Mutating a nanobody against a putative glyoxalase relative

The target was a putative enzyme related to lactoylglutathione lyase from a Methanofollis species, or possibly a single domain of that enzyme.

Target sequence: MPTVTWFEIPAADTGRAKKFYQSLFGWKVRPFPAEFKEDFWMVETGGEVGGDLFRREAPDQQMMIYIDVPSIEAYLQRVVDLGGQVLTGKTEVPGMGFLAVCEDTEKNRFGLWEGAGGSGE

Starting nanobody, numbered sequentially along the chain: QVQLQESGGGLVQAGGSLRLSCAASGSTSSIYNYGWYRQAPGKEREFVAGILGGSSTVYADSVKGRFTISRDNDTVYLQMNSLKPEDTAVYYCAANRSHRFLGAFIFDYWGQGTQVTVSS

A model of the two together, with the target as the first chain:
């Protein structure tokens, strides 16, 4: 069953956004991973779904979610068949898995995620 | 608008070292991330190393401890030590402008590649 696995929060000022979410929800906003020196921010909610906080690249960027799917290739075809668009095809995120970026019929961007391969069990 | 040119490839014996360079030119001031990929004959292109933002580095498991990525202004280097025949491939430099972590691995600009051949 495809479910939300990750979210992304754009911000004009990531320090201000970090303070906002840490104060409002008690989330933890940390450099990602520890060796990354504030180039990227990971958001930990205390639950199983986390996300990143990033500097806005364009003024109209919005929050988006990533949906965990068993096969990006199969779901990209279905996105197109259902009237959506593929913005970024299957792309490796080293050590973590694969992503794709799509647009639905309402012009909302969303992501697809596929794990880097099963745990073996 | 951005051009990437790799150099430093060649033939080397197993256990040897090579240093690849990638010179970026054109509209480079907003480039945020660089990466190295490689592609062996008959295989898919695979990630080797990335230098994200100002200084954050990421490596494929197969090269950790042997390869080092570094950046000096618009030039990116890949120092390859303890080379193995399995490292034989065309190596590509890549770049993008993304401040999103997941977008940091979606590269918009690619070089033409440089051949690295590691003989046993």

All structures and effects on binding were computed predictions, not measurements.

The first candidate mutated the binder's Gly103 to Gln in CDR3, where the glycine had no stable contact. It was predicted to be strongly affinity-enhancing and became the best design so far. Gln103 hydrogen-bonded to the target's Tyr66, although the neighbouring Leu102 lost contact with the target's Leu99. The longer side chain probably reached a polar partner that glycine could not.

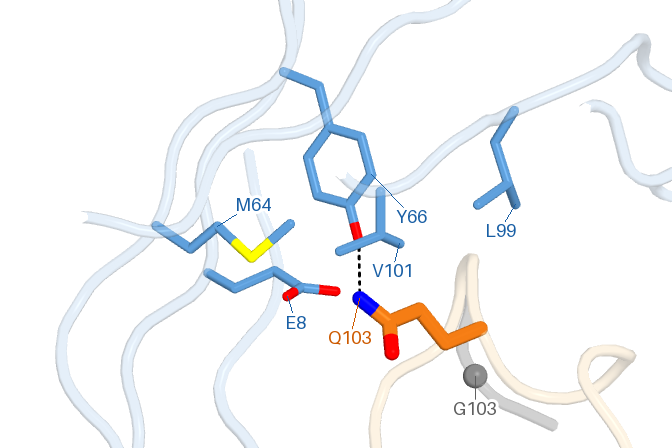
Gly103 to Gln near target Tyr66, Leu99 and Val101, with the old residue gray, the new one orange and the target blue. Dashes in these pictures mark polar contacts in a single prediction; some don't hold up in repeat predictions, and the text doesn't count them.

The next candidate combined Tyr32 to His in CDR1, Ser56 to Asn in CDR2 and Leu102 to Ser in CDR3. On the target, the tyrosine had bonded to Asp39's backbone and packed against Phe40, the serine had touched Phe36 and bonded to Asp39 and Glu35's backbone, and the leucine had rested on Trp6, Tyr66 and Trp113. The mutations made predicted binding much weaker. No reliable complex emerged, so the cause was uncertain, though a small polar serine seemed ill suited to that aromatic patch.

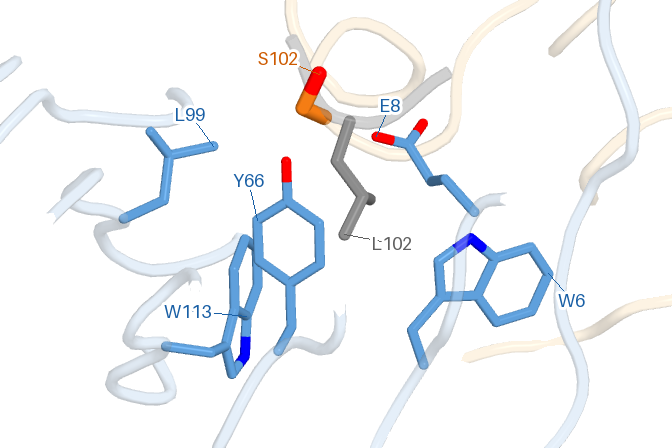
Leu102 to Ser near target Trp6, Tyr66 and Trp113.

Ser55 to Met in CDR2 came with Phe101 to Tyr and Phe105 to Leu in CDR3. Ser55 had grazed the target's Asp39. Phe101 had nestled among the target's Phe32, Phe36, Phe40, Met96 and Asp52, with a backbone hydrogen bond to the last, while Phe105 had covered its Val93 and Pro94. The computed change in binding was a large decrease. Met55 found no lasting partner, Tyr101 traded Phe36 for Trp6 and Met42, and Leu105 lost Val93. The binder's Tyr32 also lost its hydrogen bond, leaving several possible causes.

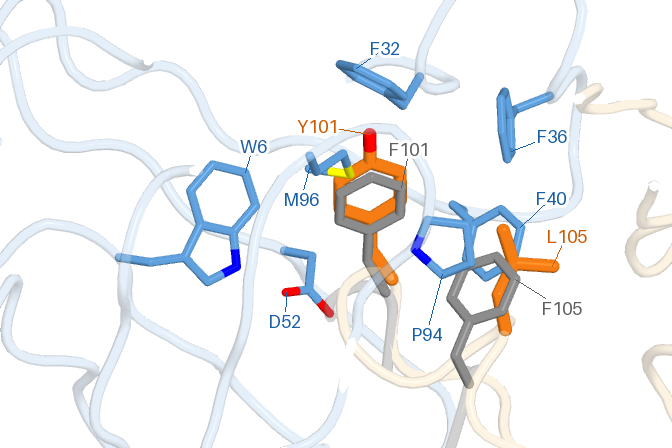
Phe101 to Tyr and Phe105 to Leu near target Phe32, Phe40, Pro94 and Met96.

Leu102 to Phe, on its own, enlarged the residue lying against the target's Trp6, Tyr66 and Trp113. The modelled grip loosened greatly. Phe102 kept both tryptophans but exchanged Tyr66 for Met96. Since both side chains are hydrophobic, shape probably mattered here as well as greasiness.

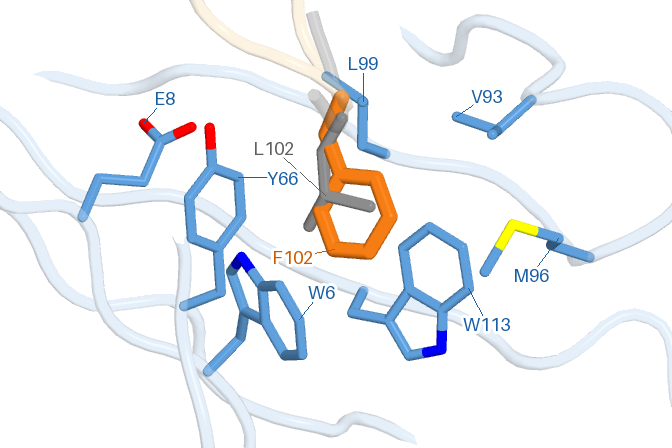
Leu102 to Phe near target Trp6, Tyr66, Met96 and Trp113.

Another candidate carried His99 to Thr, Leu102 to Thr and Ile106 to Tyr, all in CDR3. His99 had packed against and hydrogen-bonded to the target's Arg55, and made a backbone bond with Glu57. Leu102 had filled its aromatic patch, and Ile106 had touched the target's Thr88 and Thr91. Relative to the best design so far, expected affinity was sharply lowered. The binder could not be placed with confidence, so no contacts explained the loss.

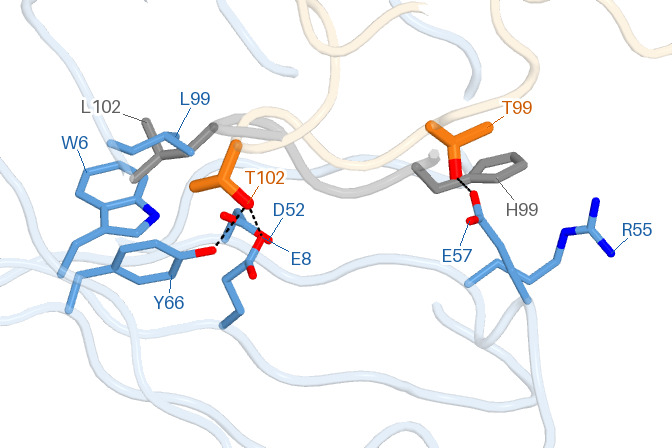
Leu102 to Thr and His99 to Thr near target Trp6, Tyr66, Arg55 and Glu57.

Phe101 to Met removed the ring seated among the target's phenylalanines and Met96. This candidate was predicted to be affinity-lowering. Met101 kept Phe32, Phe40 and Asp52 and gained Trp6, but lost Phe36, Met96 and the backbone bond to Asp52. A flexible chain probably filled this pocket less well than a flat ring.

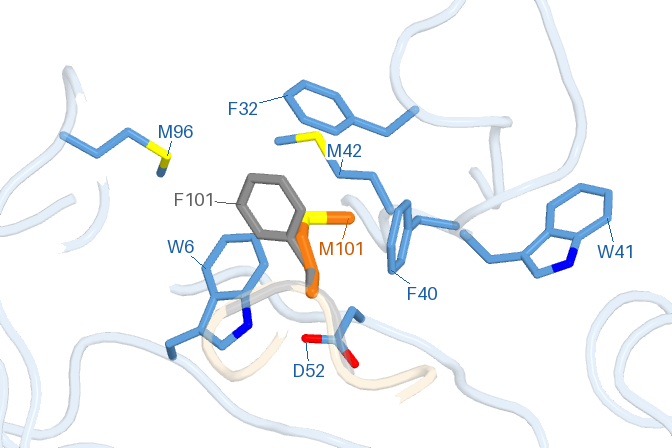
Phe101 to Met near target Trp6, Phe32, Phe40 and Asp52.

His99 to Arg changed the residue beside the target's Arg55 and Glu57. It left predicted binding about the same and was not kept. Arg99 lost the hydrogen bond to Arg55 but preserved the packing and the backbone bond with Glu57, suggesting that histidine's own bond was dispensable.

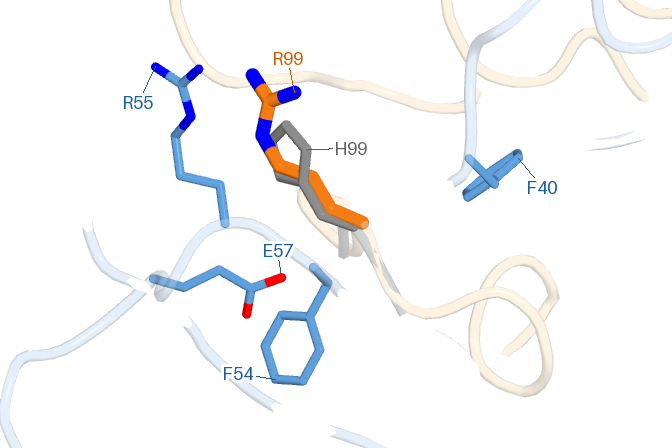
His99 to Arg near target Arg55 and Glu57.

Gly53 to Leu added a side chain in CDR2, where the glycine had only brushed the target's Asp39. Computed binding showed a large decrease. Leu53 reached the target's Phe36 and Phe40, but the binder's Tyr32 and Leu52 both lost Phe40, and Tyr32 lost its bond to Asp39. The added bulk apparently displaced its neighbours, a reminder to look beyond the mutated residue.

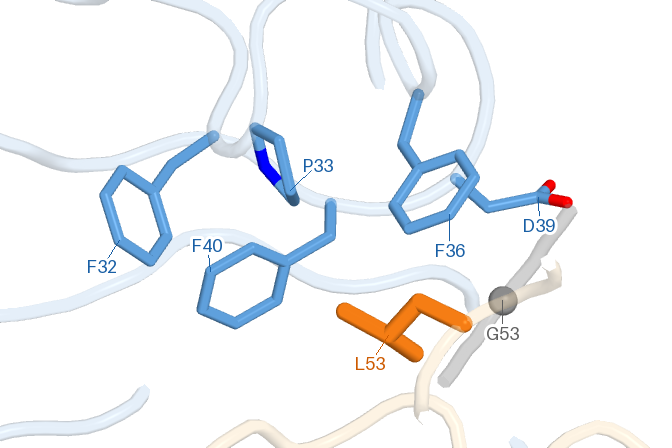
Gly53 to Leu near target Phe36, Asp39 and Phe40.

Arg97 to Pro altered a CDR3 residue in marginal contact with the target's Glu57. The predicted grip became far looser. Pro97 was just as marginal, so the contacts offered no explanation. Proline restricts the backbone and may have disturbed the loop's shape.

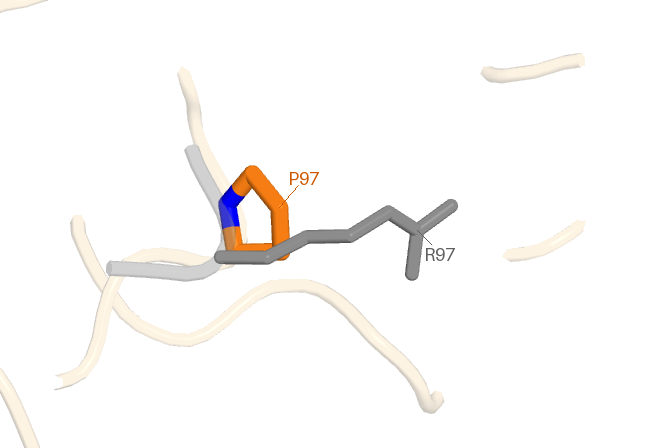
Arg97 to Pro, with no target residue close enough to draw.

Gly53 to Tyr and Gly54 to Asn in CDR2 were then paired with Leu102 to Ile. Gly53 had skimmed the target's Asp39, Gly54 had bonded to it through the backbone, and Leu102 had met Trp6, Tyr66 and Trp113. Expected affinity fell far below that of the best design so far. There was no trustworthy complex to inspect, though crowding at position 53 would fit the leucine result.

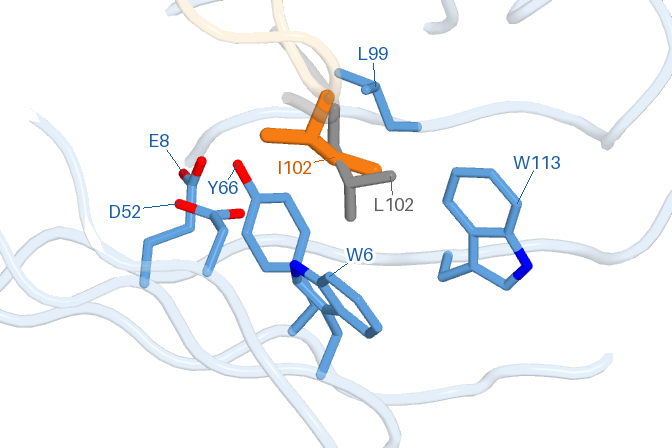
Leu102 to Ile near target Trp6, Tyr66 and Trp113.

Leu52 to Ala in CDR2 accompanied Arg100 to Lys and Phe101 to Tyr. Leu52 had leaned on the target's Phe36 and Phe40, Arg100 had formed a salt bridge with Glu8 while touching Phe54 and Glu57, and Phe101 had occupied its pocket. The set was predicted to be strongly affinity-lowering. Lys100 kept the salt bridge, but Ala52 scarcely reached Phe40, and Tyr101 lost Phe36 and Phe40 while gaining Trp6. The binder's Phe105 and Ile106 also shed contacts. Thinner hydrophobic packing was a plausible cause.

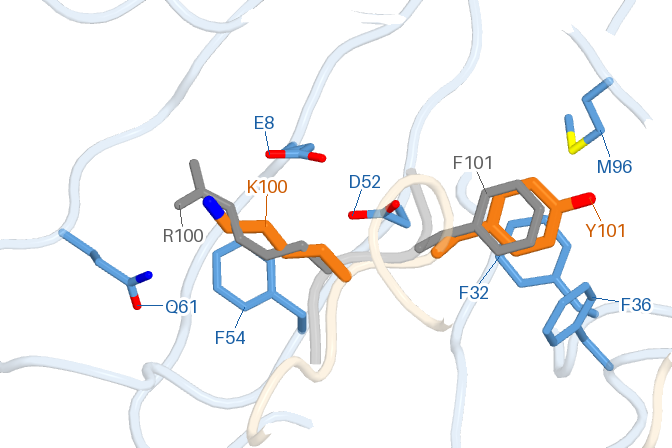
Phe101 to Tyr and Arg100 to Lys near target Glu8, Phe32, Asp52 and Phe54.

Ser56 to Asn, Phe101 to Leu and Gln103 to Trp followed. The old residues had engaged, respectively, the target's Glu35, Phe36 and Asp39, its phenylalanine pocket, and its Tyr66. The mutations made modelled binding much weaker. Trp103 kept the Tyr66 bond and added Thr88, Leu99 and Val101, but Asn56 lost Glu35, and Leu101 lost Phe36 and Met96. The binder's Phe105 and Ile106 slipped from Val93 and Thr88. Removing the ring at 101 may have contributed, as with methionine.

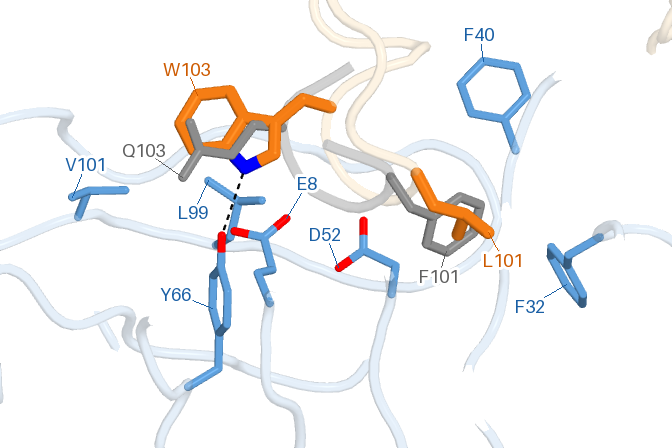
Phe101 to Leu and Gln103 to Trp near target Phe32, Phe40, Tyr66 and Leu99.

Ser56 to Trp was combined with His99 to Arg and Phe105 to Trp. On the target, the serine had contacted Glu35, Phe36 and Asp39, the histidine Arg55 and Glu57, and the phenylalanine Val93 and Pro94. The predicted change in binding was a large increase, making this the best design so far. Trp56 packed against the target's Phe32, Pro33 and Phe40 and made a backbone bond with Asp39. Arg99 behaved as it had alone, and Trp105 kept the old partners. The binder's Phe101 gained Trp6, and its Gln103 gained Val101. Since Arg99 by itself had changed little, broader packing by the tryptophans was a likely explanation, though neither was tested separately.

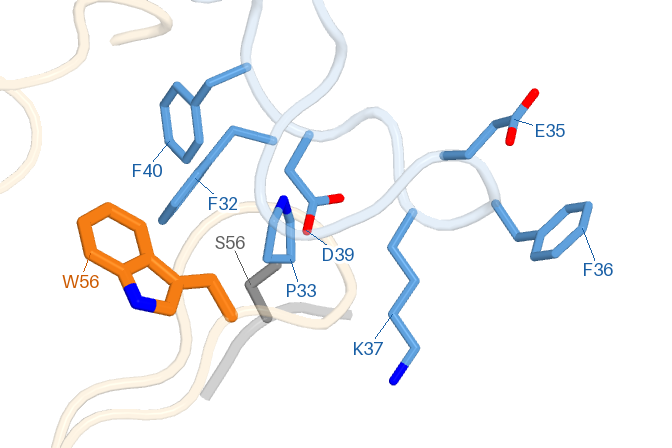
Ser56 to Trp near target Phe32, Pro33, Asp39 and Phe40.

On this new background came Tyr32 to Gln and Asn33 to Gly in CDR1, with Gly54 to Ala. Tyr32 and Gly54 had hydrogen-bonded to the target's Asp39, Tyr32 had also packed on Phe40, and Asn33 had grazed that ring. The computed grip loosened markedly. None of the replacements made firm contact, and the binder's Ser55 lost its backbone bond to Asp39. Contacts gained elsewhere apparently could not compensate for the disruption around that aspartate.

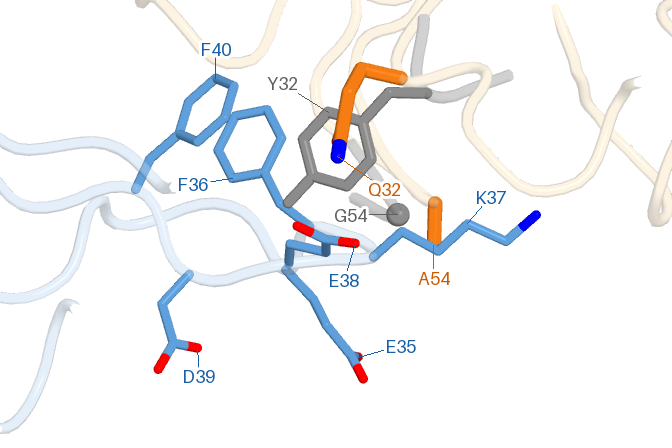
Tyr32 to Gln and Gly54 to Ala near target Glu35, Phe36, Asp39 and Phe40.

Tyr34 to Phe in CDR1 joined Gly53 to Phe and Leu102 to Phe. Tyr34 had lacked stable contacts, Gly53 had brushed the target's Asp39 and Phe40, and Leu102 had occupied its usual patch. Against the best design so far, predicted affinity was greatly lowered. Phe34 remained unengaged, and Phe102 kept leucine's partners. Phe53 reached the target's Pro33, Phe36 and Phe40, but the binder's Tyr32 and Leu52 again lost Phe40, and Tyr32 its hydrogen bond, consistent with crowding.

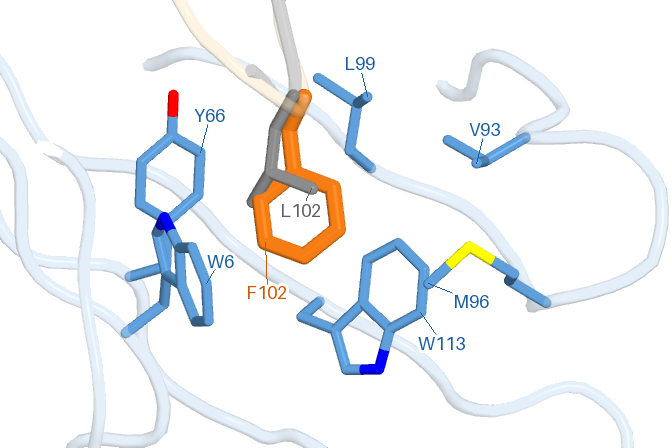
Leu102 to Phe near target Trp6, Tyr66 and Trp113.

Leu52 to Tyr, Trp56 to Leu and Gln103 to Val replaced, respectively, a contact with the target's Phe40, packing across its Phe32, Pro33 and Phe40, and a bond to its Tyr66. This candidate was predicted to be strongly affinity-lowering. No dependable complex was obtained, but the mutations had removed side chains introduced by both earlier improvements.

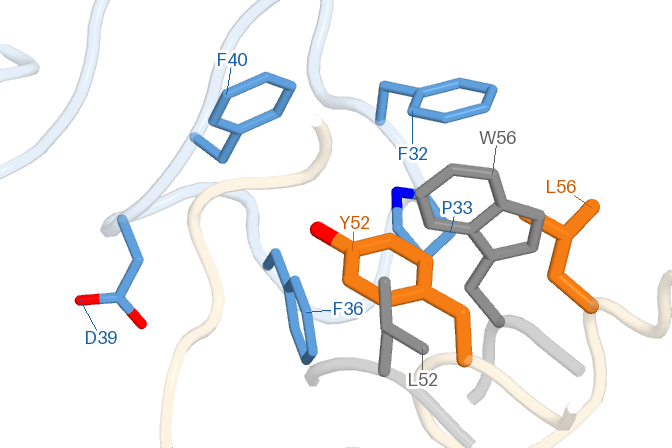
Leu52 to Tyr and Trp56 to Leu near target Phe32, Pro33 and Phe40.

The best design overall carried Ser56 to Trp, His99 to Arg, Gly103 to Gln and Phe105 to Trp. It had a confidently modelled interface and was predicted to bind far better than the starting nanobody.

Final sequence: QVQLQESGGGLVQAGGSLRLSCAASGSTSSIYNYGWYRQAPGKEREFVAGILGGSWTVYADSVKGRFTISRDNDTVYLQMNSLKPEDTAVYYCAANRSRRFLQAWIFDYWGQGTQVTVSS

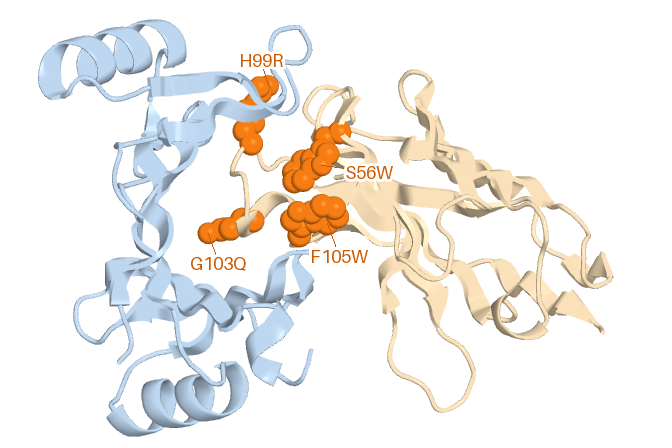
The final complex, with the target pale blue, the binder pale orange and side chains that differ from the start as orange spheres.

The predictions favored a CDR3 that matched the target's hydrophobic surfaces closely: Phe101 in the pocket around the target's Phe32, Phe40 and Met96, Leu102 against its Trp6, Tyr66 and Trp113, and an aromatic residue at 105 over its Val93 and Pro94. Polar support came from Gln103 bonding to the target's Tyr66 and Arg100 pairing with its Glu8, while position 99 accepted histidine or arginine. Around the target's Asp39 and Phe40, the favored binder kept Tyr32, Leu52 and the glycines at 53 and 54, with Trp56 adding aromatic packing. The predictions argued against bulk at 53, proline at 97 and replacing Phe101 or Leu102, even with other hydrophobic residues.